Researcher: A binder for this bacterial thioredoxin family protein has to fit a surface where exposed loop backbone, nonpolar patches and charged helix side chains lie side by side. How does an antibody Fv meet that mixed chemistry?

The target sequence is: MLKIQVVGSGCPSCQKLEAVCREIVSENQMEAEIEKITDFHQFADLGILLTPGLLINGKVASMGKIPVKATIKSWLDAANQ

The starting Fv is: VH: QVQLVQSGAEVKKPGASVKVSCKASGYTFTDHLINWMRQAPGQGLEWMGFIIVPLSKPTYADKFQGRVTFTLDTSISTAYMELSRLRSDDTAVYYCARTGGGDEYEGAFDIWGQGTLVTVSS VL: DVVMTQSPLSLPVTLGQPASISCRSSQSYPPQIWRQHLHWYLQKPGQSPQLLIYEASKRASGVPDRFSGSGSGTDFTLKISRVEAEDVGVYYCMQTVQSPETFGQGTKLEIK

A model of the two together, with the target as the first chain:
């Protein structure tokens, strides 16, 4: 089961990243858990210095931007193997 | 060239509704957010909310919840803002703006429409 | 909601002189997060706002290098090294760290 963590204070870009992740998971029928992390005291411990942050299976995949949907899907496909 | 072009000025009576269009060109419409702001005469900018274009998912500022609706027609790269039950203090210039996408201007509103004056006369 | 407070609200400046505009937030976040989410706009008379500075200190495309932004914590500054006639308008800071997005009250820059 994929573990997807979206890190941010609820900003518009953070909401977009979360929504894109949910769309990919739904469209591809992936078994995944999506967690929002909004407590900024946790960000540094997760390795997130810029928001929005994306972690896949506990590893930072990106921060400070919203990757293109196809790129996120590629990362999720690779992690789901 | 990247641009947002809004519909023309409107004059409305109290209690009516107005629908402002915002047509995008020069970029991939579904890669960005569209924000809506307004500016009353002589006043500052007020954020009304945004819509996540690829998902048609709006978020509204609390002040406008229940009176405003954001919609899209992605076939013509157009966003709409409809404000209902208009009052005289809704008289303002209404702006659409995209949130920057790709690798730059994330979070910033990098392209703004020209504005749409909505006058509500009582 | 995060309140953004600008000062001064009115800024008369002599042509060729420097100008400085302050923006302060009501909440504190880690400095890197704040710098990522603090932006400046200029609204020239009769025009829509235009992006001037993004992420506290980065100039938008086409913005002259006489404009600079800085800041940390809750305090941010926009500086114009030499004011020109075309710089007249209302300057707004905006935060995108937390919805709802909020603007400062605006600073009206005028040539005296």
């Amino acid at each position: 089961m994929l573990k997807i963590q979206v890190v941010g204070s609820g900003c518009p870009s953070c909401q977009k990243l979360e929504a894109v992740c949910r769309e990919i998971v739904s469209e591809n029928q992936m078994e995944a858990e999506i967690e929002k992390i909004t407590d900024f005291h946790q960000f540094a411990d997760l390795g997130i210095l810029l928001t929005p942050g994306l972690l896949i299976n506990g590893k930072v995949a990106s921060m400070g931007k919203i990757p293109v949907k196809a790129t996120i899907k590629s990362w999720l496909d690779a992690a789901n193997q | 060239q990247v641009q947002l072009v809004q519909s023309g000025a409107e004059v409305k009576k109290p209690g009516a509704s107005v629908k402002v269009s915002c047509k995008a060109s020069g970029y991939t419409f579904t890669d960005h957010l569209i924000n809506w702001m307004r500016q009353a005469p002589g006043q500052g900018l007020e954020w009304m909310g945004f819509i996540i274009v690829p998902l048609s998912k709006p978020t509204y500022a609390d002040k406008f919840q229940g009176r405003v609706t954001f919609t899209l027609d992605t076939s013509i790269s157009t966003a709409y803002m409809e404000l209902s039950r208009l009052r005289s203090d809704d008289t303002a210039v209404y702006y659409c703006a995209r949130t920057g996408g790709g690798d730059e201007y994330e979070g910033a509103f990098d392209i703004w429409g020209q504005g749409t004056l909505v006058t509500v006369s009582s | 909601d995060v309140v953004m407070t600008q000062s001064p609200l009115s800024l008369p400046v002599t042509l060729g002189q420097p100008a400085s505009i302050s923006c302060r937030s009501s909440q504190s976040y880690p400095p890197q997060i704040w710098r990522q989410h603090l932006h400046w706009y200029l609204q020239k008379p009769g025009q829509s706002p235009q992006l001037l500075i993004y992420e506290a200190s980065k100039r938008a495309s086409g913005v002259p290098d006489r404009f600079s932004g800085s800041g940390s914590g809750t305090d941010f500054t926009l500086k114009i090294s030499r004011v020109e006639a075309e710089d007249v308008g209302v300057y707004y800071c905006m935060q995108t760290v937390q919805s709802p997005e909020t603007f400062g009250q605006g600073t009206k820059l005028e040539i005296k």

Modeller: The structures and binding outcomes here are all predictions, with no experimental measurements behind them. HC and LC mark the antibody's heavy and light chain residues, numbered sequentially along each chain; residues without either label are the target's. Each trial is compared with the parent sequence, the best design so far.

Researcher: What does LC Pro30Arg do in CDR-L1?

Modeller: Predicted binding is weaker. LC Pro30 rests against target Phe40, whereas the arginine variant cannot be placed reliably, so its contacts are unknown. A flexible, charged side chain may be a poor substitute for a rigid ring beside that aromatic surface.

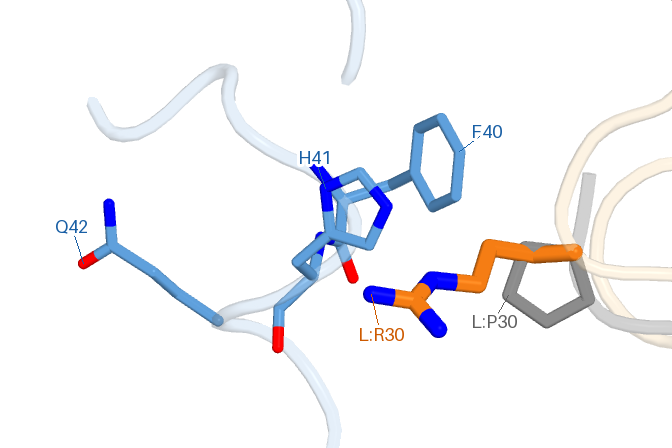
LC Pro30Arg, overlaid on the earlier design's pose, with the old side chain gray, the new one orange, and target Phe40, His41 and Gln42 blue. Each close-up shows one of several predicted models, with close polar atoms joined by dashes; the text follows the consensus of the predictions, so the two can differ.

Researcher: And HC Pro54Glu, in CDR-H2?

Modeller: Predicted affinity increases, and the change enters the parent sequence. The proline only grazes target Glu23, while the glutamate forms a salt bridge with Lys16, a plausible source of the gain. HC Leu55 also reaches Val20 and LC Val97 gains a backbone hydrogen bond with Cys11, although HC Thr59 loses its bond to Gln15.

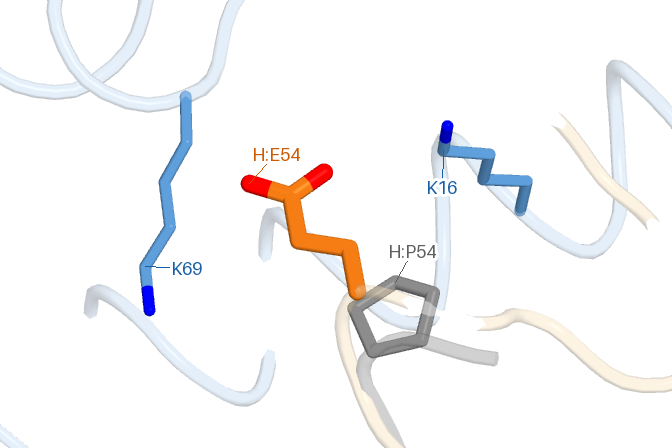
HC Pro54Glu with target Lys16 and Lys69.

Researcher: How does HC Ile52Tyr fare in the same loop?

Modeller: It is predicted to bind far worse. The isoleucine lies against target Lys16, and the tyrosine extends to Ala19 and Val20 as well. However, the HC Glu54 salt bridge disappears and HC Leu55 loses Val20, suggesting that the large ring crowds its neighbours.

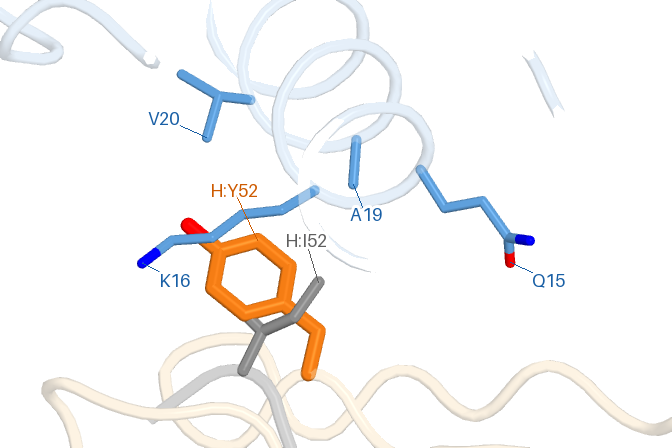
HC Ile52Tyr with target Gln15, Lys16, Ala19 and Val20.

Researcher: What about HC Leu33Asp in CDR-H1 with HC Glu106Phe in CDR-H3?

Modeller: The pair is predicted to bind more tightly, and both carry forward. HC Leu33 touches target Pro12 and Lys16; the aspartate stays against Lys16 and forms a salt bridge to it, as HC Glu54 loses its own. HC Phe106 trades the glutamate's hydrogen bond to Ser13 for packing across Ser13, Pro52, Lys65 and Ile66. Charge pairing, nonpolar burial or both could be responsible.

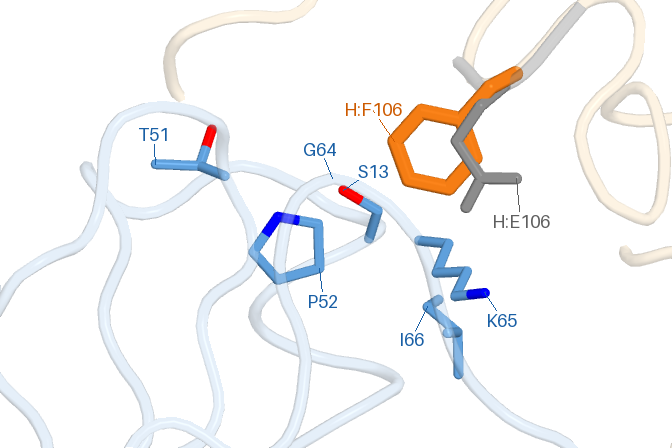
HC Glu106Phe with target Ser13, Pro52, Lys65 and Ile66.

Researcher: Back in CDR-H2, what comes of HC Ile52Phe?

Modeller: Predicted affinity decreases. The phenylalanine keeps the contact with target Lys16 and adds Gln15, which also gains a hydrogen bond from LC Ser99. Those contacts don't explain the drop, but both aromatic replacements fare poorly, so this spot may suit isoleucine's smaller shape.

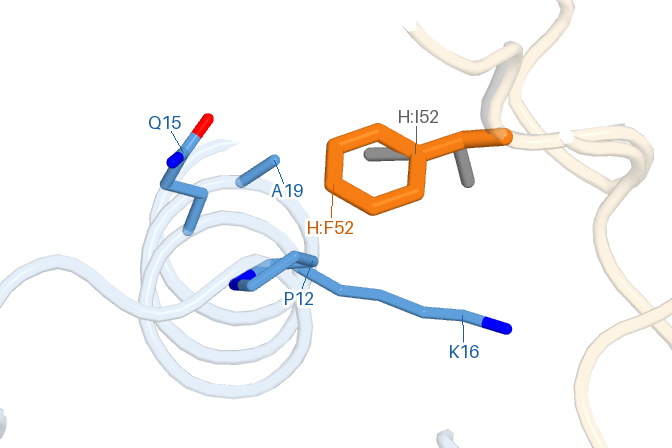
HC Ile52Phe with target Pro12, Gln15, Lys16 and Ala19.

Researcher: And HC Ile52Leu together with LC Ser99Gly in CDR-L3?

Modeller: This variant is less likely to bind, by the model. The leucine still meets target Lys16, and the glycine preserves the backbone hydrogen bond with Gly10. Elsewhere, HC Phe106 loses Ser13 and HC Thr59 regains Gln15. Altered branching or a floppier loop could be the cost, but this trial cannot separate them.

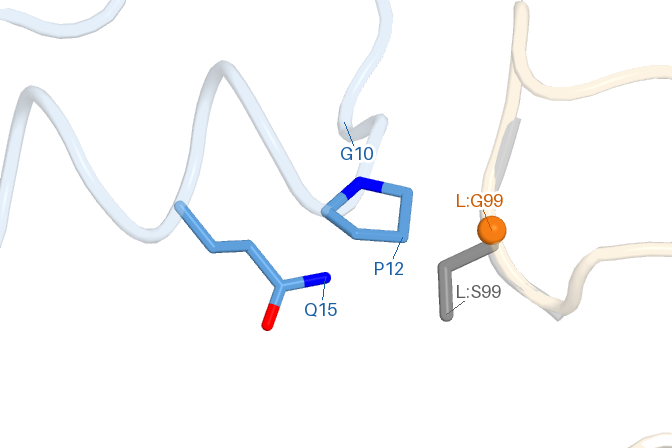
LC Ser99Gly with target Gly10, Pro12 and Gln15.

Researcher: What happens with HC Asp103Ile and HC Phe106Gly, both in CDR-H3?

Modeller: The design is predicted to bind more weakly. HC Asp103 only brushes target Lys65, and the isoleucine settles against Gly64. The glycine, though, keeps no lasting contact where the ring covers Ser13, Pro52, Lys65 and Ile66. Uncovering that patch is a likely cause, although neither change is tried alone.

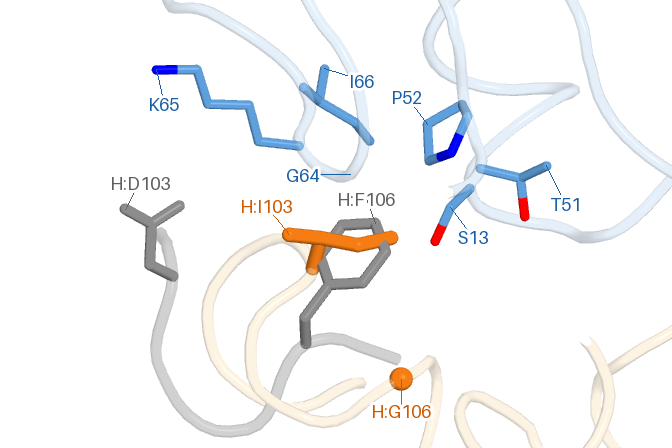
HC Phe106Gly and HC Asp103Ile with target Ser13, Pro52, Gly64, Lys65 and Ile66.

Researcher: How about HC Leu55Asp in CDR-H2 with LC Tyr29Phe in CDR-L1?

Modeller: Predicted binding is much weaker. HC Leu55 lies along a target helix at Ala19, Val20 and Glu23, whereas the aspartate hardly reaches Ala19. A short carboxylate probably suits neither the nonpolar surface nor the nearby glutamate. LC Phe29 keeps Phe40 but drops the tyrosine's contact with Ser9, so it may share the blame.

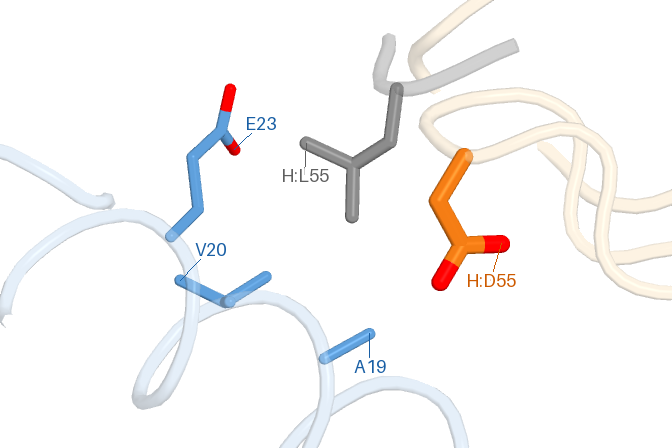
HC Leu55Asp with target Ala19, Val20 and Glu23.

Researcher: And HC Leu55Ala combined with LC Ser99Gln?

Modeller: Predicted affinity decreases sharply. The alanine merely skims target Ala19 and Glu23, and HC Glu54 now sits near Glu23, a like charge. The glutamine exchanges the serine's backbone bond with Gly10 for a hydrogen bond to Gln15. Lost helix coverage, repulsion and the missing backbone bond may all contribute.

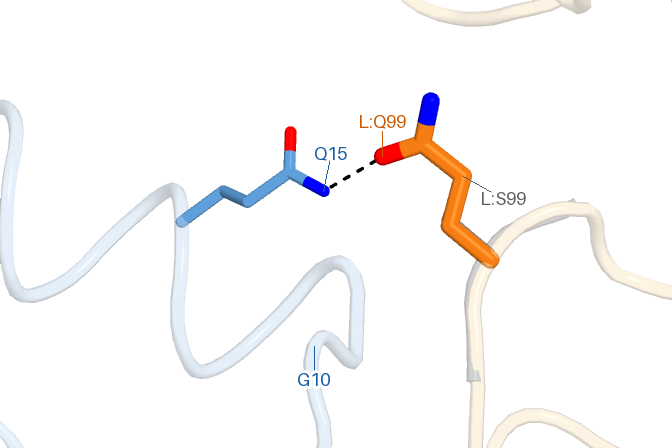
LC Ser99Gln with target Gly10 and Gln15.

Researcher: What follows from LC Gln36Leu in CDR-L1 with LC Ser99Phe?

Modeller: That combination is predicted to bind worse. The leucine keeps target Leu50 and adds Gly64, but cannot make the glutamine's hydrogen bond to the Thr51 backbone. LC Phe99 retains the backbone bond with Gly10. Losing the amide may matter, even though LC His37 picks up a bond to the Thr51 backbone, or the new ring may carry its own cost.

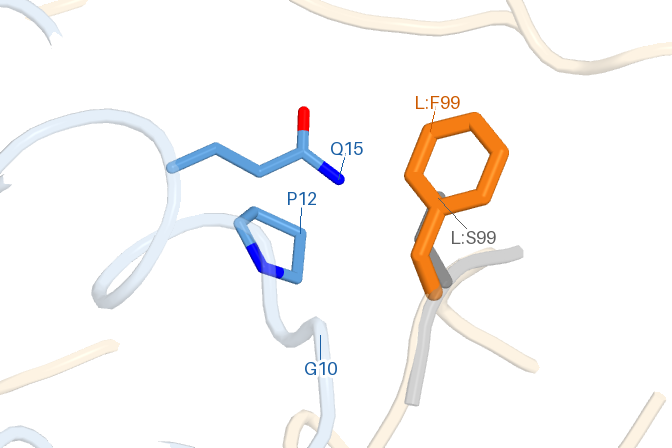
LC Ser99Phe with target Gly10, Pro12 and Gln15.

Researcher: What do HC Phe50Ile and HC Leu55Gln do in CDR-H2?

Modeller: By the model, the design is far less likely to bind. The isoleucine meets target Pro12 as the phenylalanine does, but the glutamine makes only glancing contact with Ala19, Val20 and Glu23. LC Pro30 also loses Phe40, and LC Ser99 its bond with Gly10. Each replacement of HC Leu55 loosens the helix contact and accompanies a large drop, which suggests a need for nonpolar bulk, though each comes with another change.

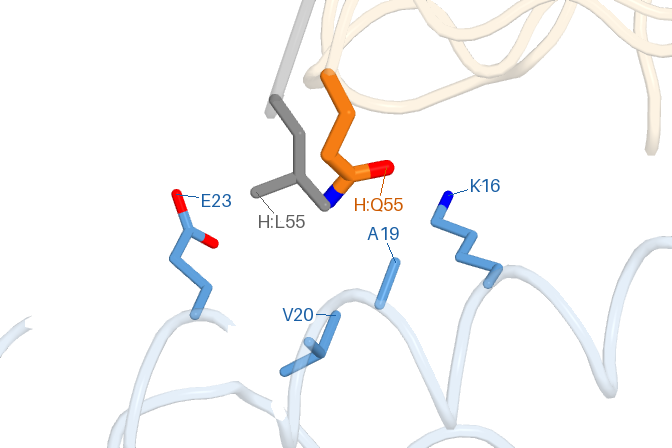
HC Leu55Gln with target Lys16, Ala19, Val20 and Glu23.

Researcher: And HC Glu54Asp with LC Val97Leu in CDR-L3?

Modeller: Predicted binding is about the same, so the parent sequence stands. HC Glu54 by now only grazes target Lys69, and the shorter aspartate has no stable partner. The leucine keeps the valine's backbone hydrogen bond to Ser9 and adds packing there, while HC Phe106 loses Lys65. These shifts may be minor or may cancel.

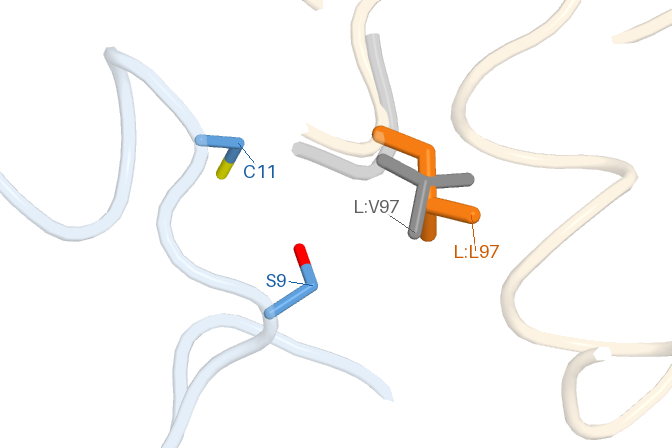
LC Val97Leu with target Ser9 and Cys11.

Researcher: What about LC Val97Leu with LC Glu101Val, in the same loop?

Modeller: Predicted binding is stronger, and both join the parent sequence. The leucine again nestles against target Ser9 and now adds a backbone bond with Cys11, while LC Gln98 bonds to the Ser9 backbone. LC Val101 touches Pro12 as the glutamate does, plausibly giving that nonpolar ring a better partner. The preceding trial hints that the valine matters, but does not isolate it.

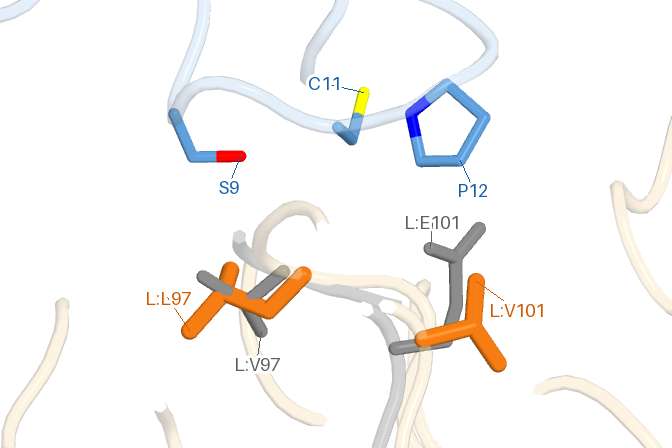
LC Val97Leu and LC Glu101Val with target Ser9, Cys11 and Pro12.

Researcher: How does LC His37Ser fare in CDR-L1?

Modeller: Predicted affinity is essentially unchanged, and the histidine stays. It touches target Cys11 and hydrogen bonds to Thr51, while the serine makes no consistent contact. LC Gln36 gains a bond to the Gly64 backbone, which may compensate, or the histidine may simply contribute little.

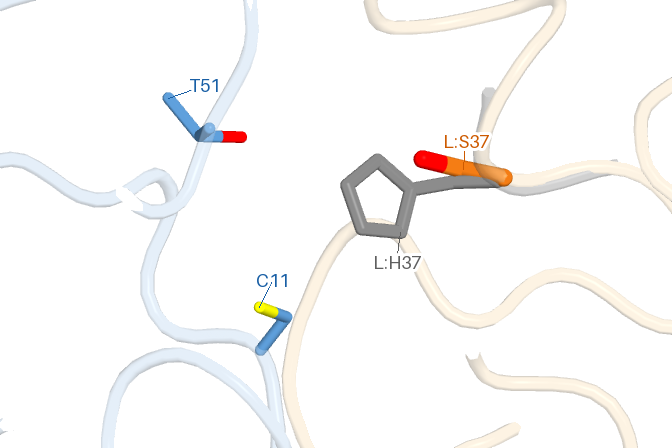
LC His37Ser with target Cys11 and Thr51.

Researcher: And LC Tyr29Ala with LC Gln36Glu, also in CDR-L1?

Modeller: This design is predicted to bind more weakly. The tyrosine spans target Ser9, Phe40 and Phe43, but the alanine reaches only Phe40. The glutamate keeps the glutamine's contacts with Leu50 and the Thr51 backbone and adds a hydrogen bond to Thr51, while LC Ile33 loses Leu49 and Thr51. Reduced aromatic packing or a partly buried charge could outweigh the added bond.

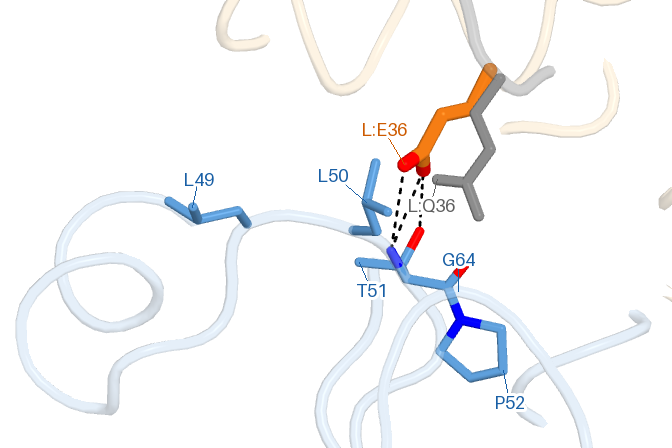
LC Gln36Glu with target Leu49, Leu50, Thr51, Pro52 and Gly64.

Researcher: Which design ranks highest overall?

Modeller: The one carrying HC Leu33Asp, HC Pro54Glu, HC Glu106Phe, LC Val97Leu and LC Glu101Val. It is predicted to bind far better than the start, and its interface is modelled with confidence.

Its sequence is: VH: QVQLVQSGAEVKKPGASVKVSCKASGYTFTDHDINWMRQAPGQGLEWMGFIIVELSKPTYADKFQGRVTFTLDTSISTAYMELSRLRSDDTAVYYCARTGGGDEYFGAFDIWGQGTLVTVSS VL: DVVMTQSPLSLPVTLGQPASISCRSSQSYPPQIWRQHLHWYLQKPGQSPQLLIYEASKRASGVPDRFSGSGSGTDFTLKISRVEAEDVGVYYCMQTLQSPVTFGQGTKLEIK

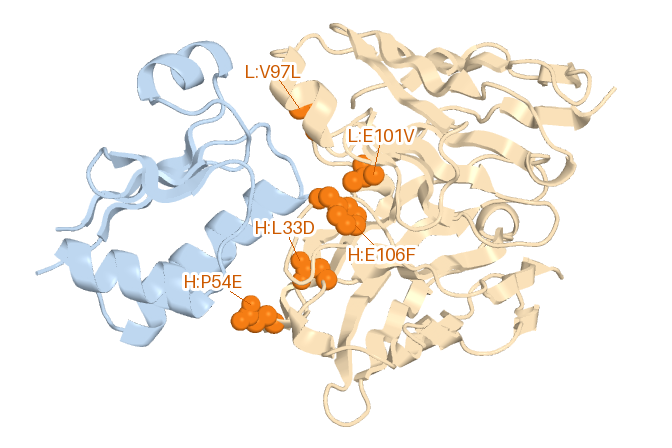
The whole final complex, with the target pale blue, the binder pale orange and the side chains that differ from the start as orange spheres.

Researcher: So what does this target want from a binder?

Modeller: Along the target helix, the predictions favor HC Leu55 over Ala19, Val20 and Glu23, with HC Ile52 against Lys16 and an acidic partner for that lysine, here HC Asp33. From Ser9 to Pro12, they favor backbone hydrogen bonds with CDR-L3 and nonpolar side chains such as LC Leu97 and LC Val101. In CDR-L1, they favor the rings of LC Tyr29 and LC Pro30 against Phe40, and the neutral amide of LC Gln36 at the Thr51 backbone. An aromatic HC Phe106 also appears useful, though less certainly, since its earlier contacts are not evident in the final interface.

Many of these preferences are inferred from paired changes. Within that limit, the predictions argue against aromatic rings at HC position 52, small or polar side chains at HC position 55, and arginine at LC position 30.